The target is ThiS, a small bacterial sulfur carrier protein involved in thiamine biosynthesis. The site spans its N-terminal strands, a neighbouring helix and the loop that follows, and it mixes hydrophobic side chains with polar and charged ones. The binder is an antibody Fv.

Target sequence: MMQITVNGTVTKIPENLSMTELLEQLDLLGKRLAVEVNAELVPRSRFDEHRLAVDDQVEIIHAVGGG

Starting design: VH: EVQLVQSGAEVKKPGASVKVSCKASGYFFTLFNMHWVRQAPGQGLEWIGGIQILEGEPIYRRKFQGRVTMTADTSTSTVYMELSSLRSEDTAVYYCARGLKGALDYWGQGTLVTVSS VL: DVQVTQSPSSLSASVGDRVTITCRSSQSVYDEYYDNKFSWYLHKPGKAPQLLIYEASTRASGVPDRFSGSGSGTDFTLTISSLQPEDFATYYCMQKDDDLLTFGQGTKVEIK

Predicted complex (target, then binder):
């Protein structure tokens, strides 16, 4: 079990979780969004292979403006 | 193991409010959405709304907009649903259920809310 | 608003029968975000609902292989290939349309 931050919220995740699995659990998979990890863009084509690491700073940016 | 344990049965009068709790354990609470579904006597299942735990953002079915509030307390791994301005037709068993892959994979035991004059 | 029409409302069947239940969505909105966002539940009195099928055709963990789901677009089907005594219950489908969840009205499967 390891710890990351998502949009400023600290959360615990299982080890070896992929970006796809994270977004799926958050019910965000397939939404219009961009993802940055430690201020670097993770392209959608890399979500399946991107593994989260301890203390990663994940920013999920919704494409739909105006909130 | 995943468990969702709800607060006990409630008896309320019309016009009152009820707040039902759902305590989660056995999984990473902030990674999943939580939903509320009810079943009135002799009726089918009715989705009320859901809340994204991580961001605390609820979405409600239009029928309940303005009468329902869903909140989460991450320190206790507990979700709450408050329904106000109760009517007799709100008598139902209320379930919390965890969202995964567009479905509701684990359910609480249900909380009977009875609204009677 | 999406409506989900489930049929039949009830049926009588014997142990060993093949049972088919259908759900139809009121809108045929084809979109990659909505594809296969259908699930099926079993509900017995006094118990919480139980997930049977998610993503239209994938059995949930521990669900026997006599249960199968199929369909796409607006039409979805749950099939029980050989009904068992424990299968007498009410069955519900549910559609996820974006962030909104809608149940069918239910199908009660009774002993003939």
């Amino acid at each position: 079990m390891m710890q990351i931050t998502v949009n400023g919220t600290v959360t615990k995740i299982p080890e070896n979780l992929s970006m796809t699995e994270l977004l799926e659990q958050l019910d965000l998979l397939g939404k219009r969004l961009a993802v940055e990890v430690n201020a670097e863009l993770v392209p959608r084509s890399r979500f399946d292979e991107h593994r989260l690491a301890v203390d990663d700073q994940v920013e999920i940016i919704h494409a739909v403006g105006g909130g | 193991e995943v468990q969702l344990v709800q607060s006990g049965a409630e008896v309320k009068k019309p016009g009152a409010s009820v707040k039902v709790s759902c305590k989660a354990s056995g999984y990473f609470f902030t990674l999943f959405n939580m939903h509320w579904v009810r079943q009135a006597p002799g009726q089918g299942l009715e989705w009320i709304g859901g809340i994204q735990i991580l961001e605390g953002e609820p979405i409600y079915r239009r029928k309940f907009q303005g009468r329902v509030t869903m909140t989460a307390d991450t320190s206790t791994s507990t979700v709450y649903m408050e329904l106000s301005s109760l009517r007799s037709e709100d008598t139902a068993v209320y379930y919390c259920a965890r969202g995964l892959k567009g479905a509701l994979d684990y359910w609480g035991q249900g909380t009977l809310v009875t609204v009677s004059s | 608003d999406v409506q989900v029409t489930q049929s039949p409302s009830s049926l009588s069947a014997s142990v060993g029968d093949r049972v088919t239940i259908t759900c139809r969505s009121s809108q045929s909105v084809y979109d990659e975000y909505y594809d296969n966002k259908f699930s099926w539940y079993l509900h017995k009195p006094g118990k919480a609902p139980q997930l049977l099928i998610y993503e239209a055709s994938t059995r949930a963990s521990g669900v026997p292989d006599r249960f199968s789901g199929s369909g796409s677009g607006t039409d979805f089907t749950l099939t029980i290939s050989s009904l068992q005594p424990e299968d007498f219950a009410t069955y519900y489908c549910m559609q996820k349309d974006d962030d909104l969840l809608t149940f069918g009205q239910g199908t009660k499967v009774e002993i003939k």

Residues are numbered sequentially along each chain, not by an antibody scheme. All structures and binding effects here come from computed models of the complex, and none has been measured.

In the starting model, heavy-chain CDR-H1 and CDR-H2 lie against the target's strands and helix, CDR-H3 reaches target Glu24, and the light chain faces the target loop from Asp27 to Lys31. Each variant is built on and compared with the current lead, the best design so far.

Light-chain D99K reverses the charge of a CDR-L3 aspartate that forms a salt bridge with target Lys31 but also sits near target Asp27. With D99K applied, binding is predicted to be about the same, and the current lead stays. The new lysine only grazes Lys31. Losing an attraction and relieving a repulsion may roughly cancel.

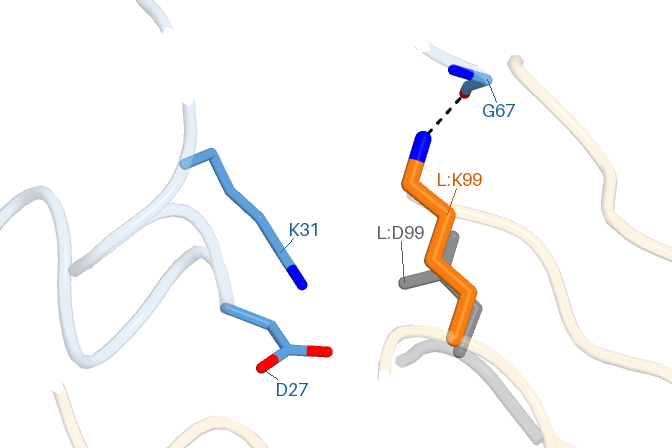
Light-chain D99K near target Asp27 and Lys31, with the old side chain in gray, the new one in orange and target residues in blue. These views use one predicted model apiece and draw its polar contacts as dashes; the text counts only contacts that most of the models share.

Heavy-chain L100Y+G102N alters two CDR-H3 residues that have no steady contact with the target. Compared with the current lead, the pair produces tighter predicted binding and is carried forward. Tyr100 lightly touches target Gln25, Asn102 brushes target Glu24, and the backbone of heavy-chain Gly99 gains a hydrogen bond to Gln25. The loop may sit better against the polar face of the helix, though neither change can be credited alone.

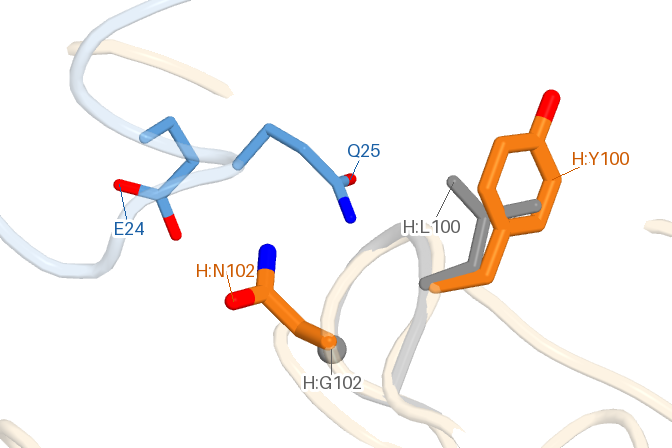
Heavy-chain L100Y+G102N beside target Glu24 and Gln25, with the earlier binder laid onto the new pose.

Heavy-chain T30Q lengthens a CDR-H1 residue that hydrogen-bonds to target Thr11. Modelled affinity after T30Q stands far below that of the current lead. The glutamine skims target Thr9, Val10, Thr11 and Leu26 without bonding to them. Heavy-chain Gly99 loses its bond to target Gln25, while heavy-chain Lys101 gains a salt bridge with target Glu24. In this background, the longer side chain seems to give up a defined bond for loose contacts.

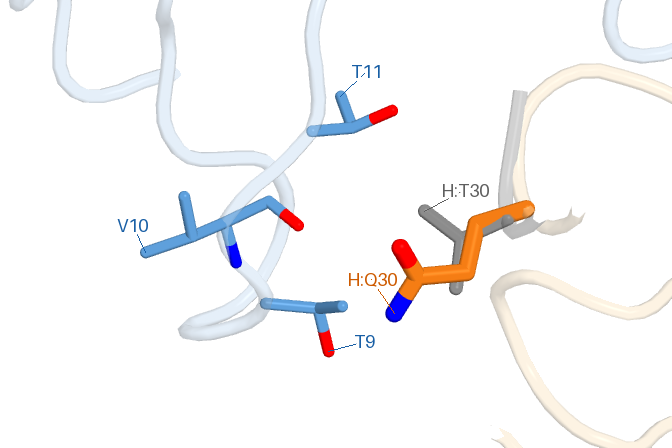
Heavy-chain T30Q beside target Thr9, Val10 and Thr11.

Heavy-chain E55L replaces a CDR-H2 glutamate that hydrogen-bonds to target Asn7 and His62. The E55L variant is expected to bind more tightly than the current lead, and takes its place. Leu55 rests against Asn7. Elsewhere, heavy-chain Phe28 gains contact with target Ile13 and Pro14, and heavy-chain Leu31 forms a backbone-to-backbone hydrogen bond with target Leu26, although the heavy-chain Gly99 bond to target Gln25 goes. Removing a charge beside a partly hydrophobic surface may let CDR-H1 settle closer.

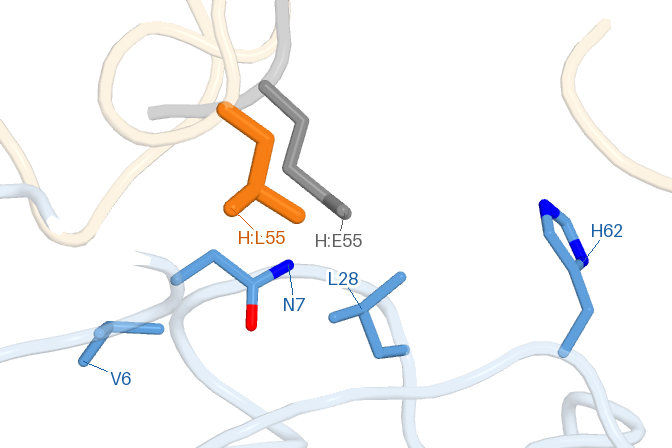
Heavy-chain E55L among target Val6, Asn7, Leu28 and His62.

A change is made in CDR-L3: light-chain K96S, at a lysine that forms a salt bridge with target Asp27. The predicted outcome is a large decline in binding. Serine makes no steady contact. Light-chain Tyr34 gains contacts around Asp27, but heavy-chain Leu31 and Lys101 lose contacts with the helix. A short, neutral side chain probably cannot reach the aspartate, and the interface shifts.

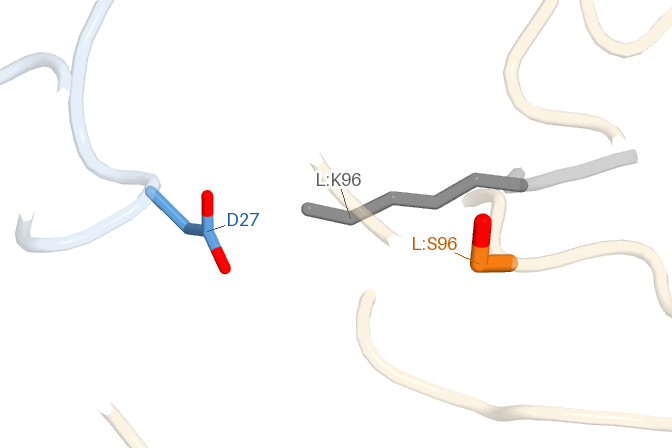
Light-chain K96S opposite target Asp27.

Heavy-chain F32N replaces a CDR-H1 ring that lies against target Gln25. With F32N applied, predicted binding is reduced. Asparagine hardly reaches Gln25, heavy-chain Tyr100 stops packing there too, and heavy-chain Leu54 leaves target Thr11. A new salt bridge from heavy-chain Lys101 to target Glu24 does not make up the loss. The glutamine appears better served by a broad nonpolar face than by a small polar partner.

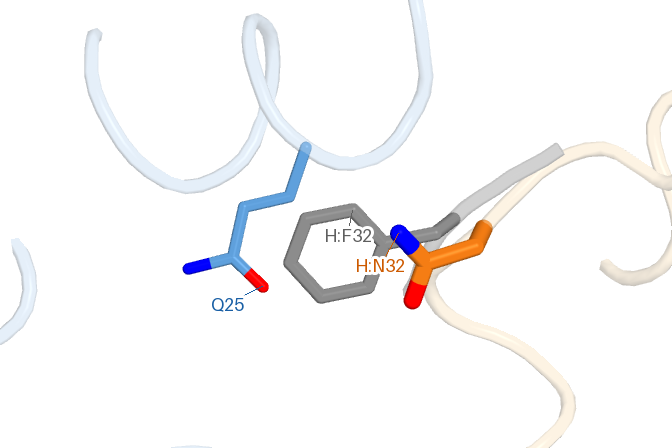
Heavy-chain F32N beside target Gln25.

Light-chain K96R keeps the positive charge on the residue paired with target Asp27. Compared with the current lead, it produces much looser binding in the model. Arginine retains the salt bridge but comes close to the like charge of target Lys31, and heavy-chain Thr30 and Leu54 lose their contacts with target Thr11. Charge alone seems insufficient: the bulkier guanidinium group may fit poorly where an acid and a base lie so close together.

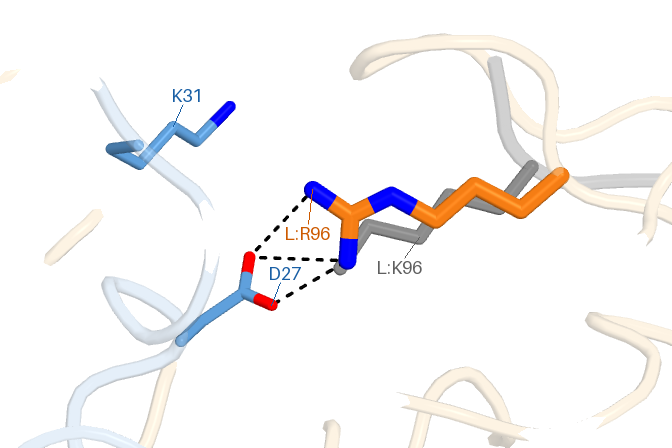
Light-chain K96R with target Asp27 and Lys31.

Light-chain Y33Q replaces a CDR-L1 tyrosine that covers target Leu29 and Gly30. Computed affinity after Y33Q stands below that of the current lead. Glutamine holds no steady contact. Because glycine leaves the backbone exposed, a flat ring is probably a better cover for this loop than a flexible amide.

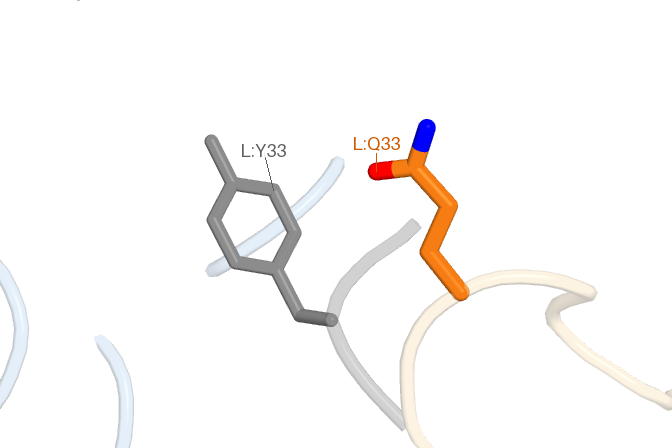
Light-chain Y33Q, with the earlier binder laid onto the new pose and no target residue near enough to draw.

Heavy-chain N102V puts a branched, nonpolar side chain where asparagine lightly touches target Asp27. The N102V variant is expected to bind far less tightly than the current lead. Valine touches Asp27 just as lightly, but the hydrogen bonds from heavy-chain Asn33 to Asp27 and from heavy-chain Leu31 to target Leu26 disappear, while light-chain Tyr34 picks up target Leu29. The direct contact explains little; valine may disturb the loop's shape or the polar surroundings of the aspartate.

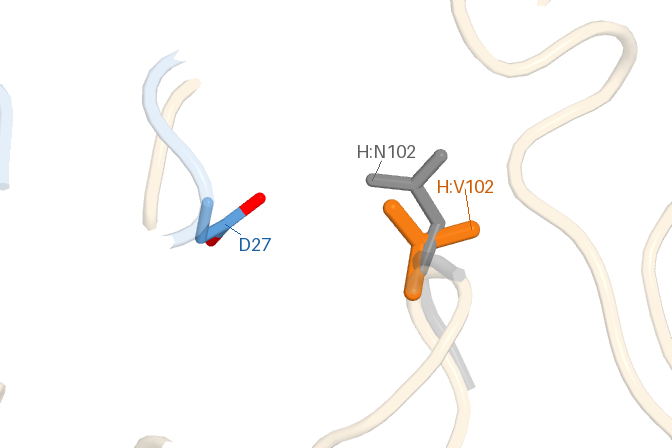
Heavy-chain N102V near target Asp27.

Another change is made at the lysine that bridges to target Asp27: light-chain K96H. The computed outcome is a decline in binding. Histidine only brushes the aspartate. Heavy-chain Asn33, Lys101 and Asn102 gain polar contacts, but heavy-chain Leu31 and Tyr100 lose contacts with the helix. Being shorter and mostly uncharged, histidine is probably a poor substitute in the ion pair.

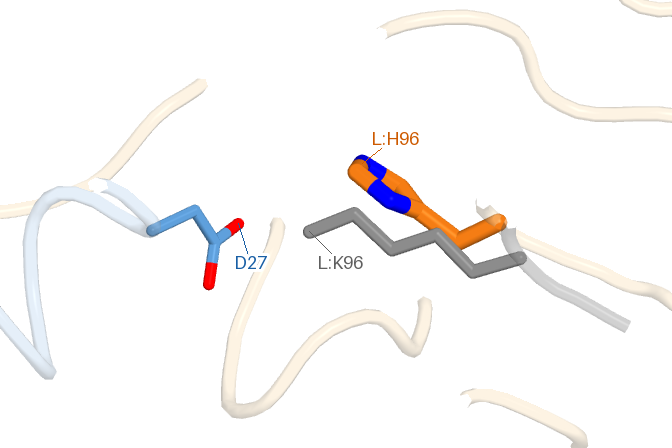
Light-chain K96H opposite target Asp27.

Heavy-chain T30Q is now made on the lead carrying E55L, where Thr30 still hydrogen-bonds to target Thr11. With T30Q applied, predicted binding is enhanced, and the change is kept. Gln30 packs against Thr11 and hydrogen-bonds both to it and to the backbone of target Val10. Only E55L separates this variant from the earlier T30Q one, so the altered seating of CDR-H1 plausibly brings the amide into register with the strand. The same change can have opposite effects in different backgrounds.

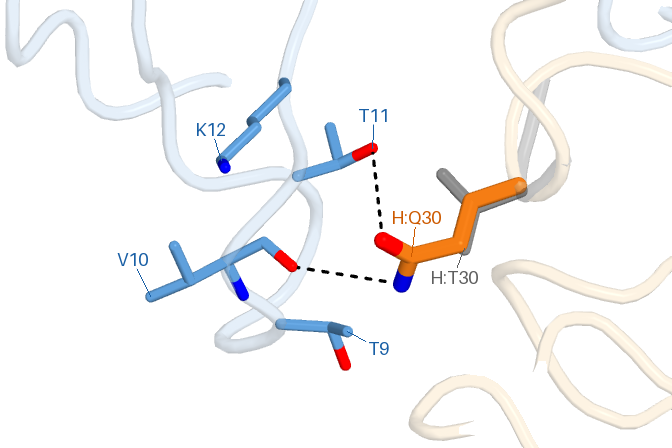
Heavy-chain T30Q along target Thr9, Val10, Thr11 and Lys12.

Heavy-chain L54T + light-chain Y34M replaces a leucine nestled among target Val6, Thr9, Thr11 and Leu26, and a tyrosine hydrogen-bonded to target Glu24. Compared with the current lead, the pair produces much looser predicted binding. Thr54 keeps only Val6, and Met34 has no steady contact. Heavy-chain Gln30 trades its bond to Thr11 for one to the target Lys12 backbone, and heavy-chain Gln52 loses its bond to Leu26. An underfilled hydrophobic patch and the missing tyrosine bond could both contribute.

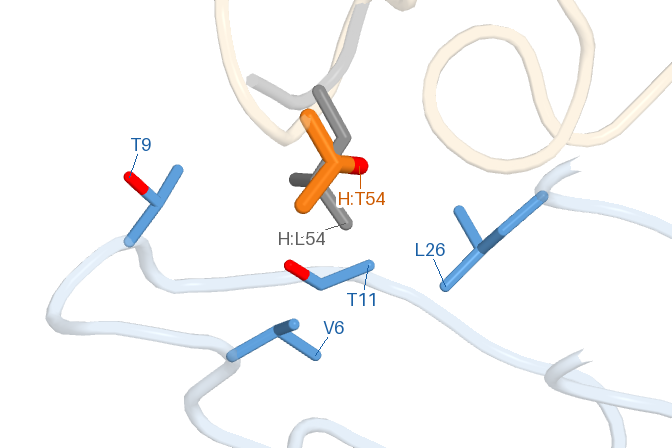
Heavy-chain L54T among target Val6, Thr9, Thr11 and Leu26.

Heavy-chain F32Y + light-chain Y33F adds a hydroxyl to the ring on target Gln25 and removes one from the tyrosine that covers target Leu29 and Gly30 and now hydrogen-bonds to target Arg44. Predicted affinity after the pair stands below that of the current lead. Both rings keep their packing, but the Arg44 bond is gone. That loss is a plausible cause, although a cost from the added hydroxyl cannot be excluded.

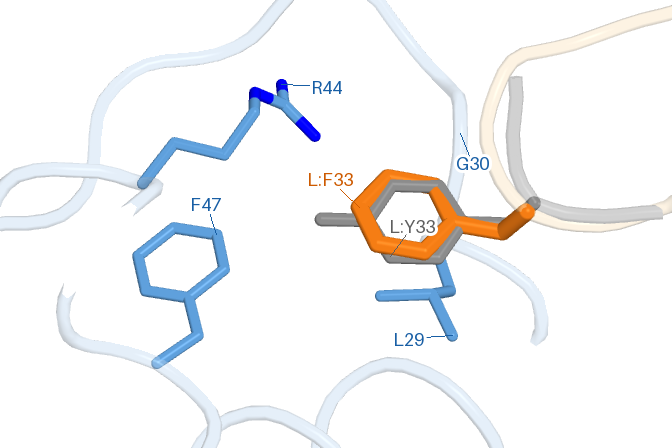
Light-chain Y33F with target Leu29, Gly30, Arg44 and Phe47.

Heavy-chain L31K puts a charge where leucine contacts target Ile13 and Gln25 and shares a backbone hydrogen bond with target Leu26. The L31K variant is predicted to bind far less tightly than the current lead. Its modelled placement is too uncertain for new contacts to be read. A likely reason is the cost of burying a charge against the largely nonpolar surface between strand and helix.

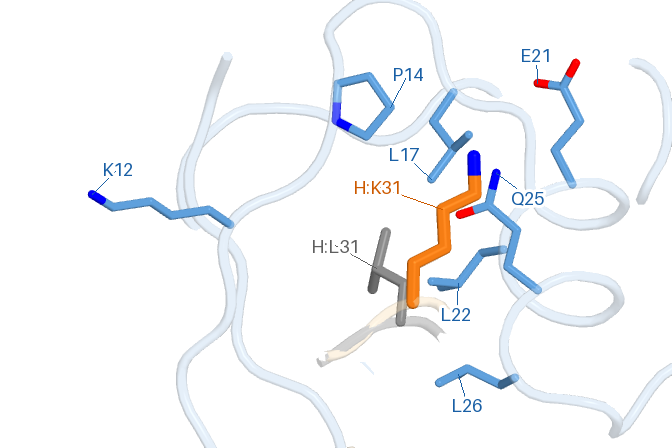
Heavy-chain L31K, laid onto the earlier design's pose, near target Pro14, Leu22, Gln25 and Leu26.

A change is made at the glutamine bonded to target Val10 and Thr11: heavy-chain Q30R. The modelled outcome is a decline in binding. Arginine keeps the bond to the Val10 backbone and still packs against Thr11, but no longer hydrogen-bonds to it. Glutamine's amide can both donate and accept hydrogen bonds, which may suit this strand better than a group that only donates.

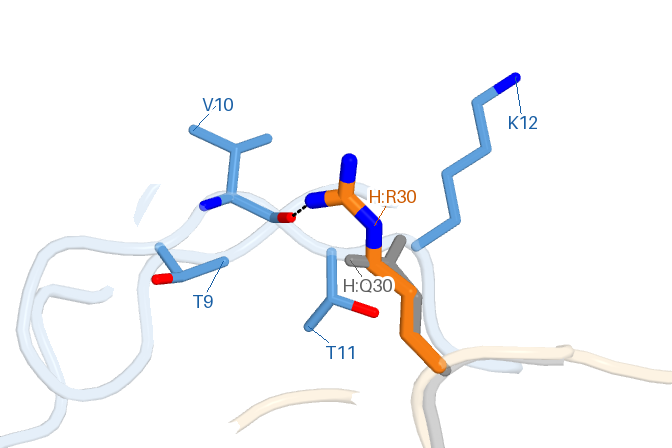
Heavy-chain Q30R along target Thr9, Val10, Thr11 and Lys12.

Heavy-chain F28V+L55S shrinks a ring lying across target Met1, Lys12, Ile13 and Pro14, along with a leucine that now only grazes target Asn7. With both applied, predicted binding is greatly reduced. Val28 reaches Lys12 alone, and Ser55 has no steady contact. Heavy-chain Gln30 lets go of target Thr11, and heavy-chain Leu31 loses its backbone bond. Either change could unseat CDR-H1, and their effects cannot be separated here.

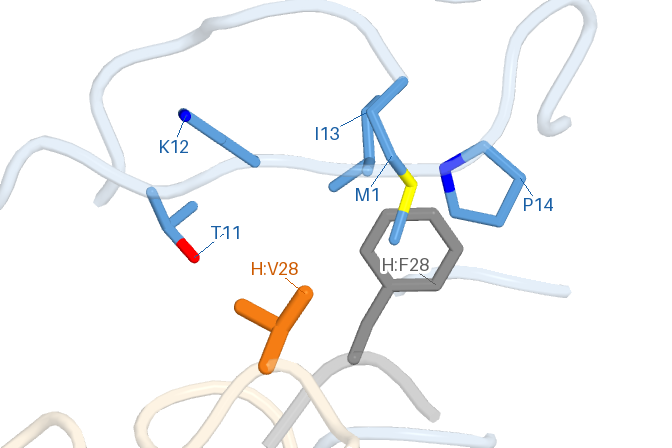
Heavy-chain F28V beside target Met1, Lys12, Ile13 and Pro14.

Heavy-chain F28I+F32V swaps two rings for branched aliphatic side chains, one on that same N-terminal patch and one on target Gln25. Compared with the current lead, it produces much looser computed binding. Ile28 contacts the same residues as the phenylalanine, whereas Val32 scarcely meets Gln25. Heavy-chain Gln30 and Leu31 lose their bonds to the target backbone. The rings may help position the whole loop, though the share of each is unknown.

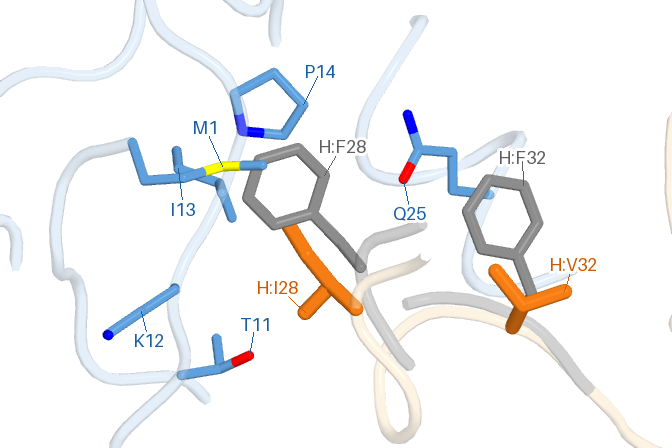
Heavy-chain F28I+F32V with target Met1, Lys12, Ile13, Pro14 and Gln25.

Light-chain K96N puts a neutral amide in place of the lysine paired with target Asp27. The K96N variant is expected to bind far less tightly than the current lead. Asparagine makes no steady contact. Heavy-chain Asn33 moves its hydrogen bond from Asp27 to target Leu26, heavy-chain Leu31 loses its backbone bond, and new polar contacts from heavy-chain Lys101 do not compensate. Together with serine, arginine and histidine, this suggests that the position needs lysine's combination of charge, reach and a compact tip.

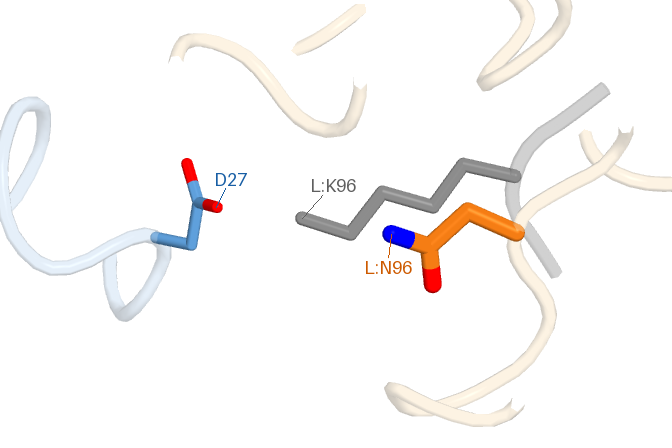
Light-chain K96N opposite target Asp27.

The best design overall carries heavy-chain T30Q+E55L+L100Y+G102N and an unchanged light chain. It is predicted to bind far better than the starting design, and its interface is modelled with confidence.

Final design: VH: EVQLVQSGAEVKKPGASVKVSCKASGYFFQLFNMHWVRQAPGQGLEWIGGIQILLGEPIYRRKFQGRVTMTADTSTSTVYMELSSLRSEDTAVYYCARGYKNALDYWGQGTLVTVSS VL: DVQVTQSPSSLSASVGDRVTITCRSSQSVYDEYYDNKFSWYLHKPGKAPQLLIYEASTRASGVPDRFSGSGSGTDFTLTISSLQPEDFATYYCMQKDDDLLTFGQGTKVEIK

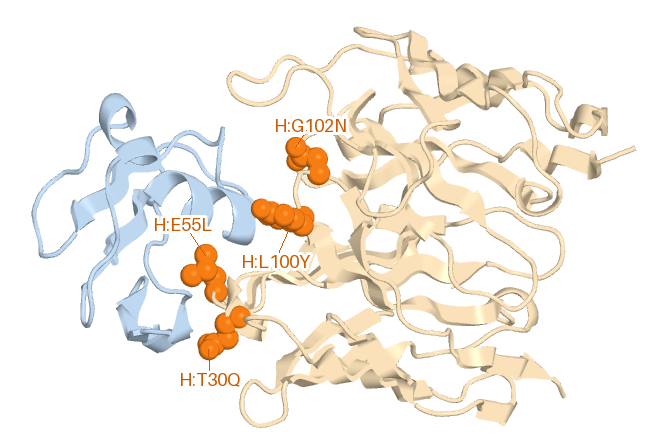
The whole final complex, with the target in pale blue, the binder in pale orange and the side chains that differ from the start as orange spheres.

Along the target's strands and helix, the predictions favor nonpolar packing supported by well-placed hydrogen bonds. On the heavy chain, that means phenylalanine at 28 over the N-terminal patch and at 32 against target Gln25, with leucines at 31 and 54 between strand and helix. The evidence for 28 and 54 comes only from paired changes. Heavy-chain Leu55 is preferred to glutamate, and with it in place, heavy-chain Gln30 is the favored partner for target Val10 and Thr11. In CDR-H3, Tyr100 and Asn102 are favored as a pair.

At the target's loop, the predictions favor light-chain Lys96 against Asp27 over every replacement tried, and light-chain Tyr33 for a ring over Leu29 and Gly30 with a hydroxyl toward Arg44. Light-chain position 99 tolerates either charge. They argue against lysine at heavy-chain 31, arginine at heavy-chain 30, valine at heavy-chain 102 and smaller side chains at the main packing positions. A salt bridge gained elsewhere is no assurance of better predicted binding, since the one between heavy-chain Lys101 and target Glu24 appears repeatedly in variants that fare worse.